Client: My starting design is a 90-residue minibinder against 3-hydroxyacyl-ACP dehydratase from Enterobacterales.

Target: MQIDTQNNIGMIGGNPHRFPMVLVDRIIQNDSKVITEKFVSLNDYEFRYANFTNLHEFVYPEWLVVESFFQSAGLFLNCAERDLSPYVISCKNIQFQRAIIAGEIIQHHVFLDVQKDSFIIVSGKSKVCEETVVSYQQVWLGFQQRESQHG

Starting design: MTKEEALEIARKYAETLGEEFEVLSVRLYGGSNRLWIVHLREAKKGDRYRELYFQIRDDTKEIPSVLALTYQGPNTRTFDAEVLPVKKLN

Folding the sequences together gives this model.
């Protein structure tokens, strides 16, 4: 029985993302620093037509890596408890050192650099087996009051 | 919603951006929460070009997200990301 399994699932479920866009599988650390993991499975939908003789067909799409990092960064906002709706504004100079392929586990490391009333700026990296594969500089995330549920 | 309807929604949004986009894929992620992923790429590749990733809800036809990745020429290892404004097309 894994330590804190209910807390991990509960925290992920607190984010607004649902299947098929749940791109955080584990939260390793969520305090002054956020560390998460995304498992890139051979059975992920992105590989449904992949031919095993063509290794390039098992590259995990870069936009999904970025989305996974953004979902991880959103944990700093804790919007479910604060009745807020997070959104990513932009990130410049996202740098991939190499492709990420099926079978790898992406570990996102997110650092809070600036905290203001209406936005935060984070930076970070995505690692595979202690190798930095992706670097992120100045990711801008905003938030706003959650919309009322009146028609 | 059909594949053709999802593509048309993405194409109408892309028209507001002023560039021609080619369709790379239209995929339905199935299940109880069905979501269309539409992938477009600028057809004319000058010094910079964008790829757009649309998330479109099958049941409501709403677009929760449009992610733009901007590449600079042939170097695909470095790019900018921007979440574009989402609004209904008229």
């Amino acid at each position: 029985m894994q330590i804190d399994t209910q807390n991990n699932i509960g925290m992920i479920g607190g984010n607004p993302h649902r299947f098929p866009m749940v791109l955080v599988d584990r939260i390793i650390q969520n305090d002054s620093k956020v560390i998460t993991e995304k498992f890139v499975s051979l059975n992920d939908y992105e590989f449904r037509y992949a031919n095993f003789t063509n290794l390039h067909e098992f590259v995990y799409p870069e936009w999904l890596v970025v989305e996974s990092f953004f979902q991880s960064a959103g944990l700093f906002l804790n919007c479910a408890e604060r009745d807020l709706s997070p959104y990513v504004i932009s990130c410049k100079n996202i740098q991939f050192q190499r492709a990420i392929i099926a079978g790898e586990i992406i570990q996102h490391h997110v650092f809070l650099d600036v905290q203001k009333d209406s936005f935060i700026i984070v930076s970070g990296k995505s690692k595979v087996c202690e190798e930095t594969v992706v670097s992120y500089q100045q990711v801008w995330l905003g938030f706003q009051q959650r919309e009322s549920q009146h028609g | 919603m059909t594949k053709e309807e999802a593509l048309e929604i993405a194409r109408k949004y892309a028209e507001t951006l002023g560039e021609e986009f080619e369709v790379l894929s239209v995929r339905l992620y199935g299940g109880s929460n069905r979501l269309w992923i539409v992938h477009l790429r600028e057809a004319k590749k000058g010094d910079r070009y964008r790829e757009l990733y649309f998330q479109i809800r099958d049941d409501t036809k709403e677009i929760p997200s449009v992610l733009a990745l901007t590449y600079q020429g042939p170097n695909t290892r470095t790019f900018d990301a921007e979440v574009l404004p989402v609004k209904k097309l008229n």

How does it sit?

Consultant: Its fifth strand pairs backbone to backbone with the target between Ile89 and Phe96. Binder Ile37, Tyr53, Leu67 and Leu69 surround target Trp63, on a helix, while the first strand reaches target loop residues Tyr45 and Glu46. All structures and outcomes here are computed, not measured.

Client: In the first round, do Y29L and A81V reduce affinity?

Consultant: Yes, predicted affinity falls sharply. First-strand Leu29 still touches target Pro20 and Tyr45 but lacks the hydroxyl to bond with Glu46. Fifth-strand Val81 adds contact with target Ile94, while binder Val83 loses its backbone bond. Either replacement could be responsible.

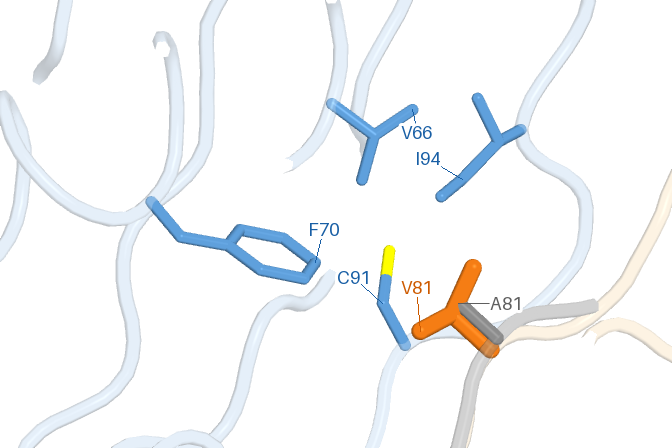
A81V near target Phe70 and Ile94, with the old side chain gray, the new one orange and target residues blue. Only one of the repeated predictions is pictured each time, with dashes for its possible hydrogen bonds; some don't hold up in repeat predictions, and the text doesn't count them.

Client: Do D80T and A81F give better affinity than the current lead, still the starting design?

Consultant: No, far poorer predicted affinity. These fifth-strand positions originally meet target Lys92, Asn93 and Phe70. The variant cannot be placed reliably, so crowding by phenylalanine is only a guess.

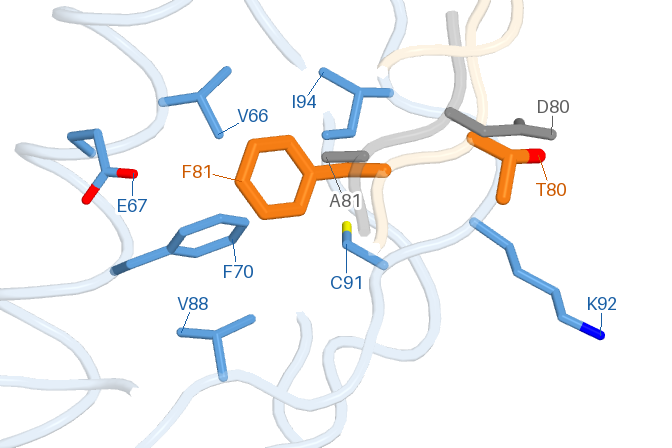
D80T and A81F near target Phe70 and Lys92.

Client: If the current lead acquires L67V and F79Y, which way does binding move?

Consultant: Steeply downward, in the prediction. Fourth-strand Leu67 lies against target Trp63 and Glu67, and fifth-strand Phe79 against target Glu62, Val66, Ile94 and Phe96. Shortening one or adding a hydroxyl to the other may spoil the fit, but no dependable pose emerges.

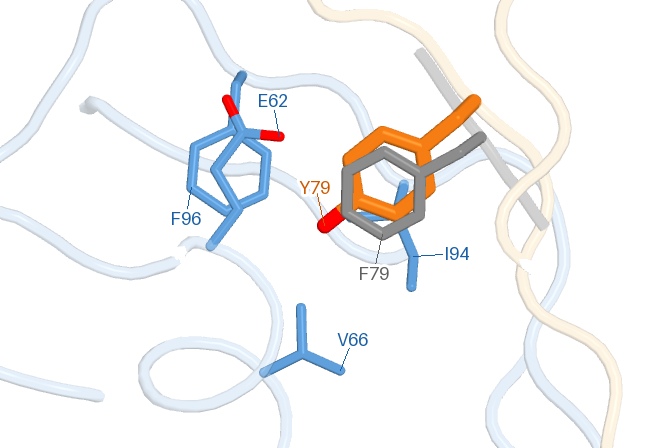
F79Y near target Val66, Ile94 and Phe96.

Client: Claim: the R27H, Y53V, L69I variant and the current lead bind about equally. True or false?

Consultant: False; it is predicted to bind far worse. First-strand His27 touches target Tyr49, giving up arginine's salt bridge to Glu46. Val53 and Ile69, on the binder's sheet, still reach target Trp63, but binder Leu67 no longer does.

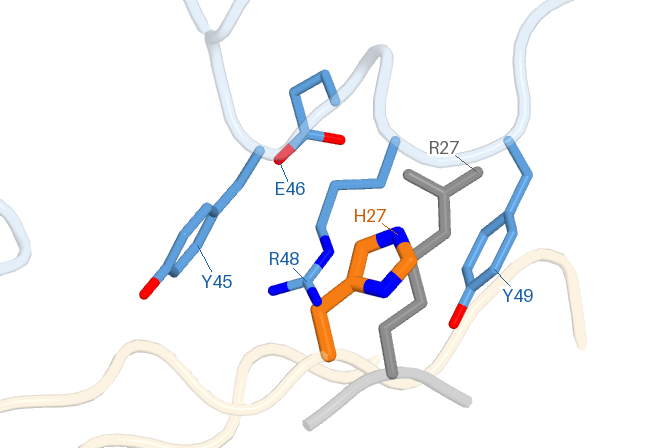
R27H near target Glu46 and Tyr49.

Client: Are N33R, Q55H and L67N harmful or helpful?

Consultant: Very harmful, the predictions suggest, and the pose becomes uncertain. Originally, binder loop residue Asn33 bonds to target Phe19's backbone, and third-strand Gln55 touches target Met21. Polar asparagine may also be a poor substitute for leucine beside target Trp63.

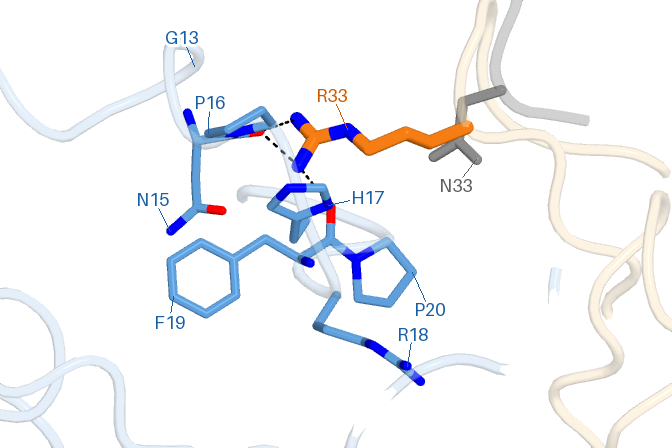
N33R near target Arg18 and Phe19.

Client: Will Y29H, I37Y and V83L let the binder engage more strongly?

Consultant: No, much weaker binding is expected, with no trustworthy placement. The original side chains meet target Glu46, Trp63 and Val88, respectively. Histidine may fall short of the glutamate, and the larger replacements may not fit.

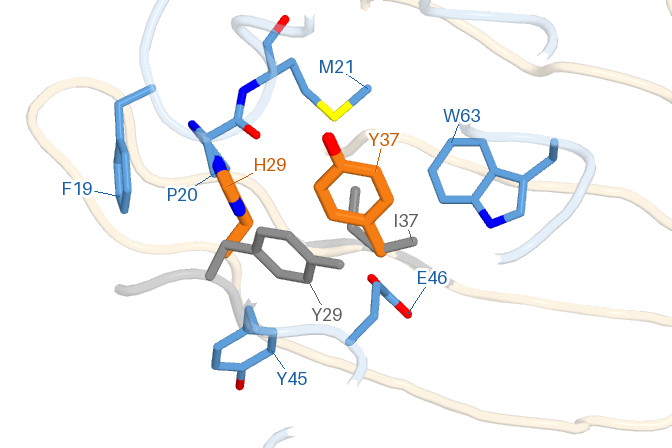
Y29H and I37Y, laid onto the earlier design's pose, near target Glu46 and Trp63.

Client: Do R27K and E82R reduce affinity?

Consultant: No, predicted affinity stays about level, so neither is kept. Binder Lys27 preserves the positive charge and the salt bridge to target Glu46. Fifth-strand position 82 only grazes target Ile89 and Ser90, which may explain why it tolerates charge reversal.

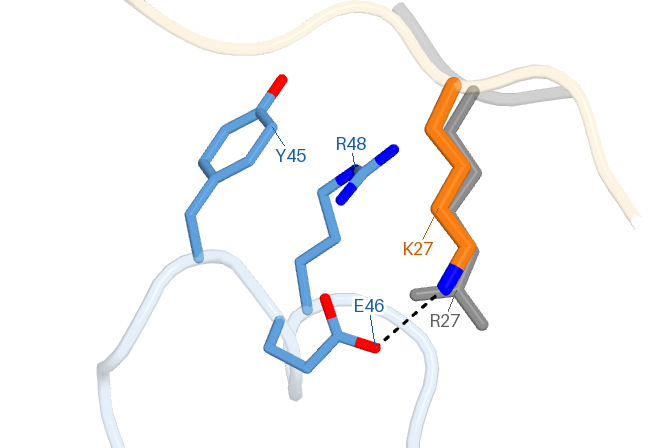
R27K near target Glu46 and Arg48.

Client: Do N33Y, I37V and L67I give better affinity than the current lead?

Consultant: No, much poorer computed affinity. Binder Tyr33 trades the bond to target Phe19 for contact with His17. Second-strand Val37 still meets target Trp63, but binder Ile67 loses it, perhaps because isoleucine branches closer to the backbone.

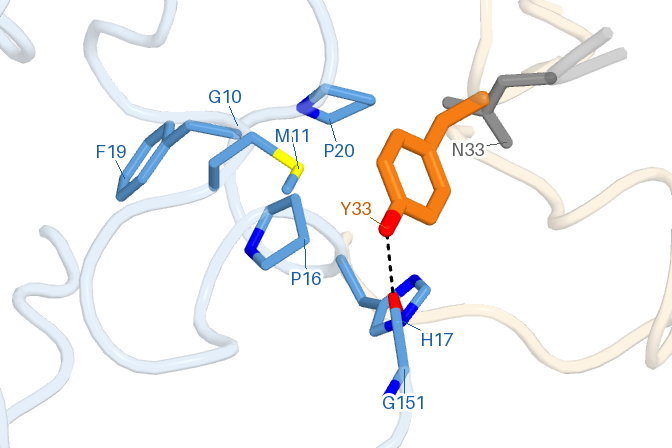
N33Y near target His17 and Phe19.

Client: Suppose the current lead acquires T78D and F79W. Where does binding go?

Consultant: Far downward, by prediction. These fifth-strand replacements put a charge where threonine touches target Asn93 and a larger ring near target Val66 and Phe96. Crowding is plausible, though the variant's position is too uncertain to tell.

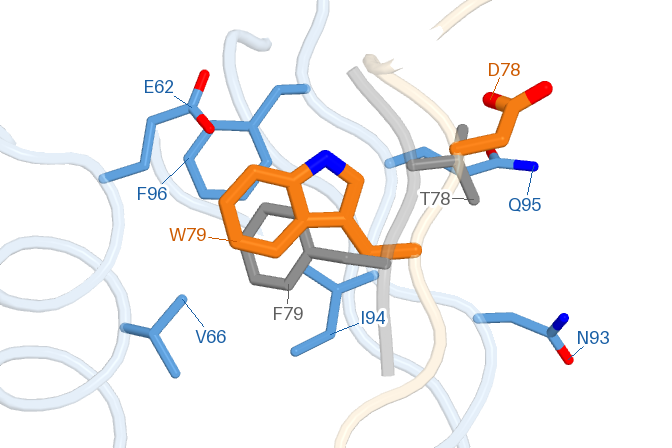
T78D and F79W near target Asn93 and Phe96.

Client: True or false: L35M, R77D and A81L leave binding about equal?

Consultant: False; modelled binding is far worse. Second-strand Met35 loses leucine's hold on target Pro20 and Met21. Binder Asp77 and Leu81 keep their backbone bonds, but Leu67 and Leu69 come away from target Trp63. Strand pairing apparently cannot make up for lost hydrophobic packing.

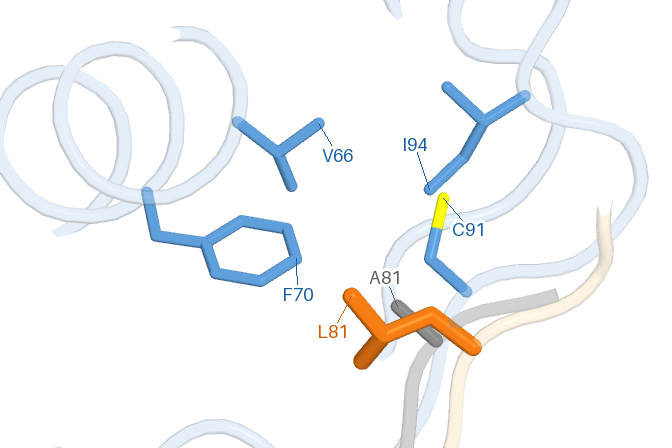
A81L near target Phe70 and Ile94.

Client: Are Y53H, R77K and F79A harmful or helpful?

Consultant: Helpful, according to the prediction, and this becomes the current lead. Third-strand His53 keeps a ring against target Trp63, and Lys77, in a binder loop, gains a salt bridge to target Glu62. Binder Ala79 gives up phenylalanine's packing yet bonds through its backbone to target Asn93 as well as Ile94. A small side chain may ease strand pairing, but no replacement can be credited alone.

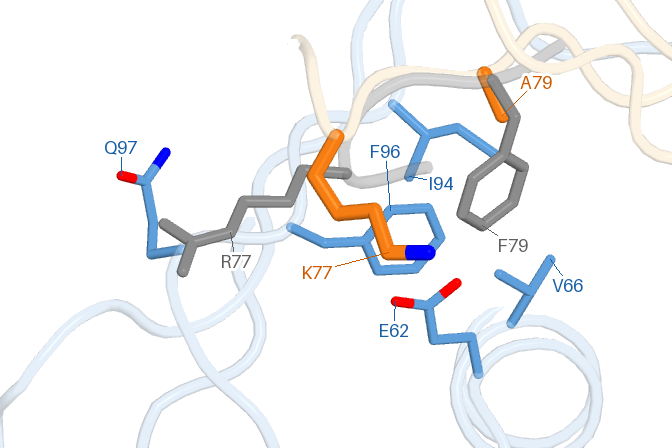
F79A and R77K near target Glu62, Ile94 and Phe96.

Client: On that design, do R27K and A43V reduce affinity?

Consultant: No, they raise predicted affinity, and both carry forward. Binder Lys27 retains the salt bridge to target Glu46, while loop position 43 makes no lasting contact before or after. Binder Tyr29 gains contact with target Met21, but other contacts are lost, so the improvement has no clear explanation.

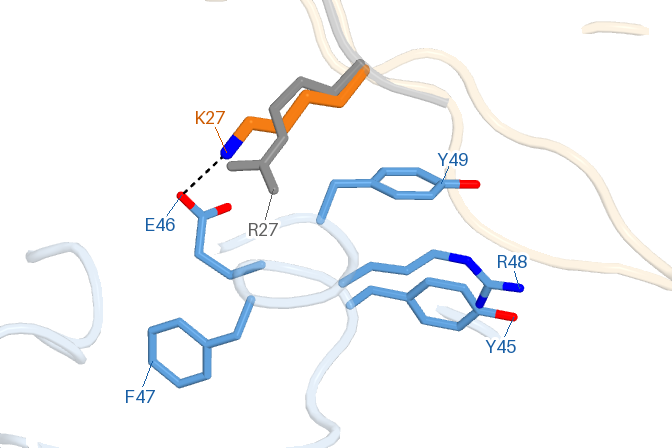
R27K near target Tyr45 and Glu46.

Client: Will N33Y and P64G let the binder engage more strongly?

Consultant: No, about as strongly, as modelled, so the current lead stays. Binder Tyr33 still rests against target Arg18 but loses asparagine's hydrogen bonds to Arg18 and Phe19, suggesting they are dispensable here. Binder loop position 64 has no stable contact either way.

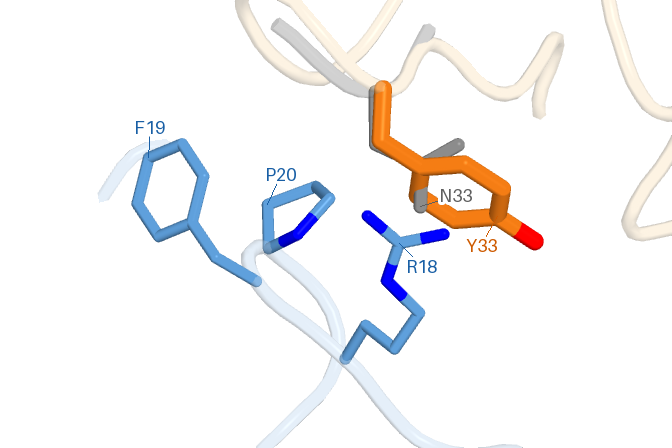
N33Y near target Arg18 and Phe19.

Client: Do G30L, N33W and V83I improve on the current lead's affinity?

Consultant: No, predicted affinity is poorer. In the binder's loop, Leu30 only brushes target Tyr45, and Trp33 meets target Arg18 without hydrogen bonding. Binder Ile83 keeps touching target Val88 but loses the backbone bond to Ile89, possibly fraying the strand pairing.

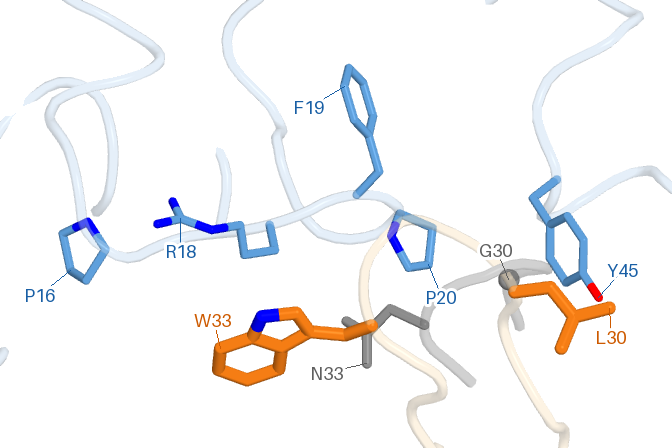
N33W and G30L near target Arg18 and Tyr45.

Client: If the current lead takes L35Y, K77R and A79M, which way does binding move?

Consultant: A large drop is predicted. Binder Arg77 forms a salt bridge with target Glu62, and binder Met79 adds packing against target Ile94 and Phe96. However, binder Tyr35 loses target Pro20 and Met21, as methionine does there, which hints that leucine's shape matters.

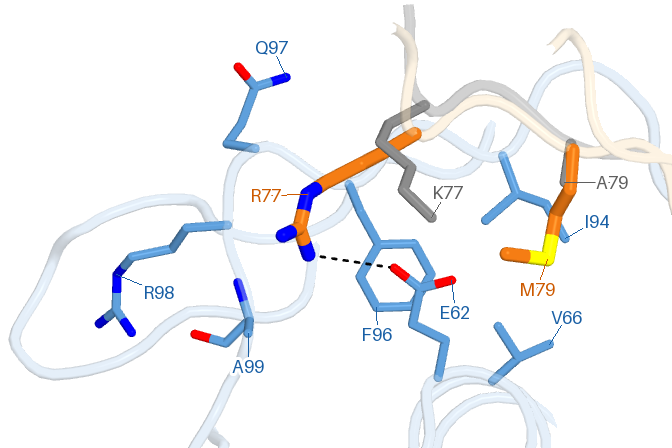
K77R and A79M near target Glu62 and Phe96.

Client: Claim: the Y29H, G30K, S65I variant binds about as well as the current lead. True or false?

Consultant: False; it is expected to bind worse. Binder His29 keeps target Met21 and Tyr45 but loses Pro20 and the bond to Glu46, plausibly through shorter reach. Binder Lys30 finds no stable partner, and fourth-strand Ile65, like serine, only skims target Glu67.

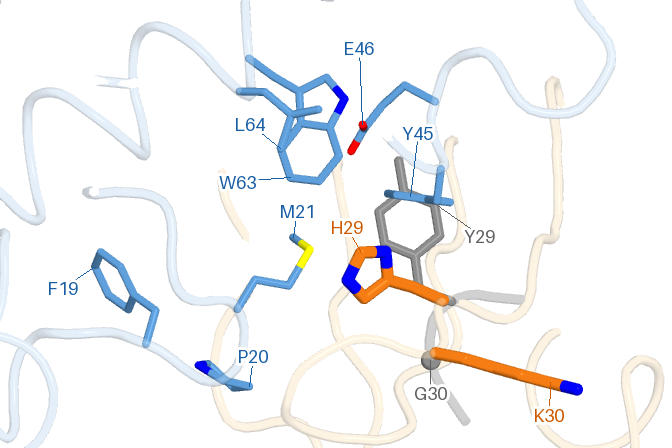
Y29H and G30K near target Pro20, Tyr45 and Glu46.

Client: Which design comes out best overall?

Consultant: The one carrying R27K, A43V, Y53H, R77K and F79A. It is predicted to bind better than the start, with a confidently modelled interface.

Final design: MTKEEALEIARKYAETLGEEFEVLSVKLYGGSNRLWIVHLREVKKGDRYRELHFQIRDDTKEIPSVLALTYQGPNTKTADAEVLPVKKLN

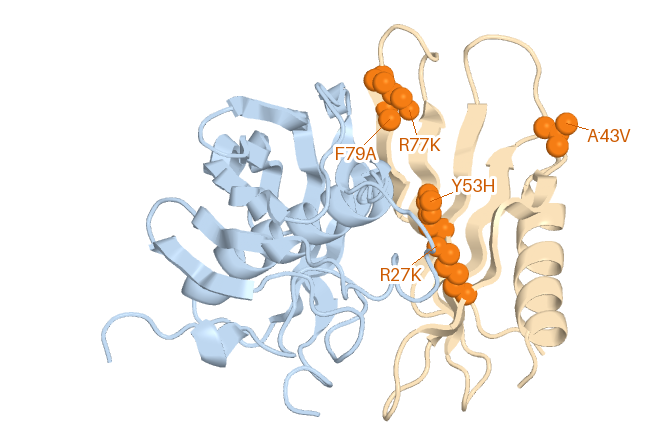
The final complex, with the target pale blue, the binder pale orange and side chains changed from the start as orange spheres.

Client: What does this target want from a binder?

Consultant: The predictions favor a strand paired along target Ile89 to Phe96, with small alanines at binder positions 79 and 81 and valine at 83. Around target Trp63, they favor the binder's hydrophobic Ile37, Leu67 and Leu69, plus a ring at 53. Binder Leu35 covers target Pro20 and Met21, while a positive charge at binder position 27 and the hydroxyl of Tyr29 suit target Glu46.

They disfavor enlarging binder positions 79, 81 and 83, shortening Tyr29, or replacing Leu35 or Leu67, even with other hydrophobic residues. Every round combines replacements, so each of these preferences remains an inference.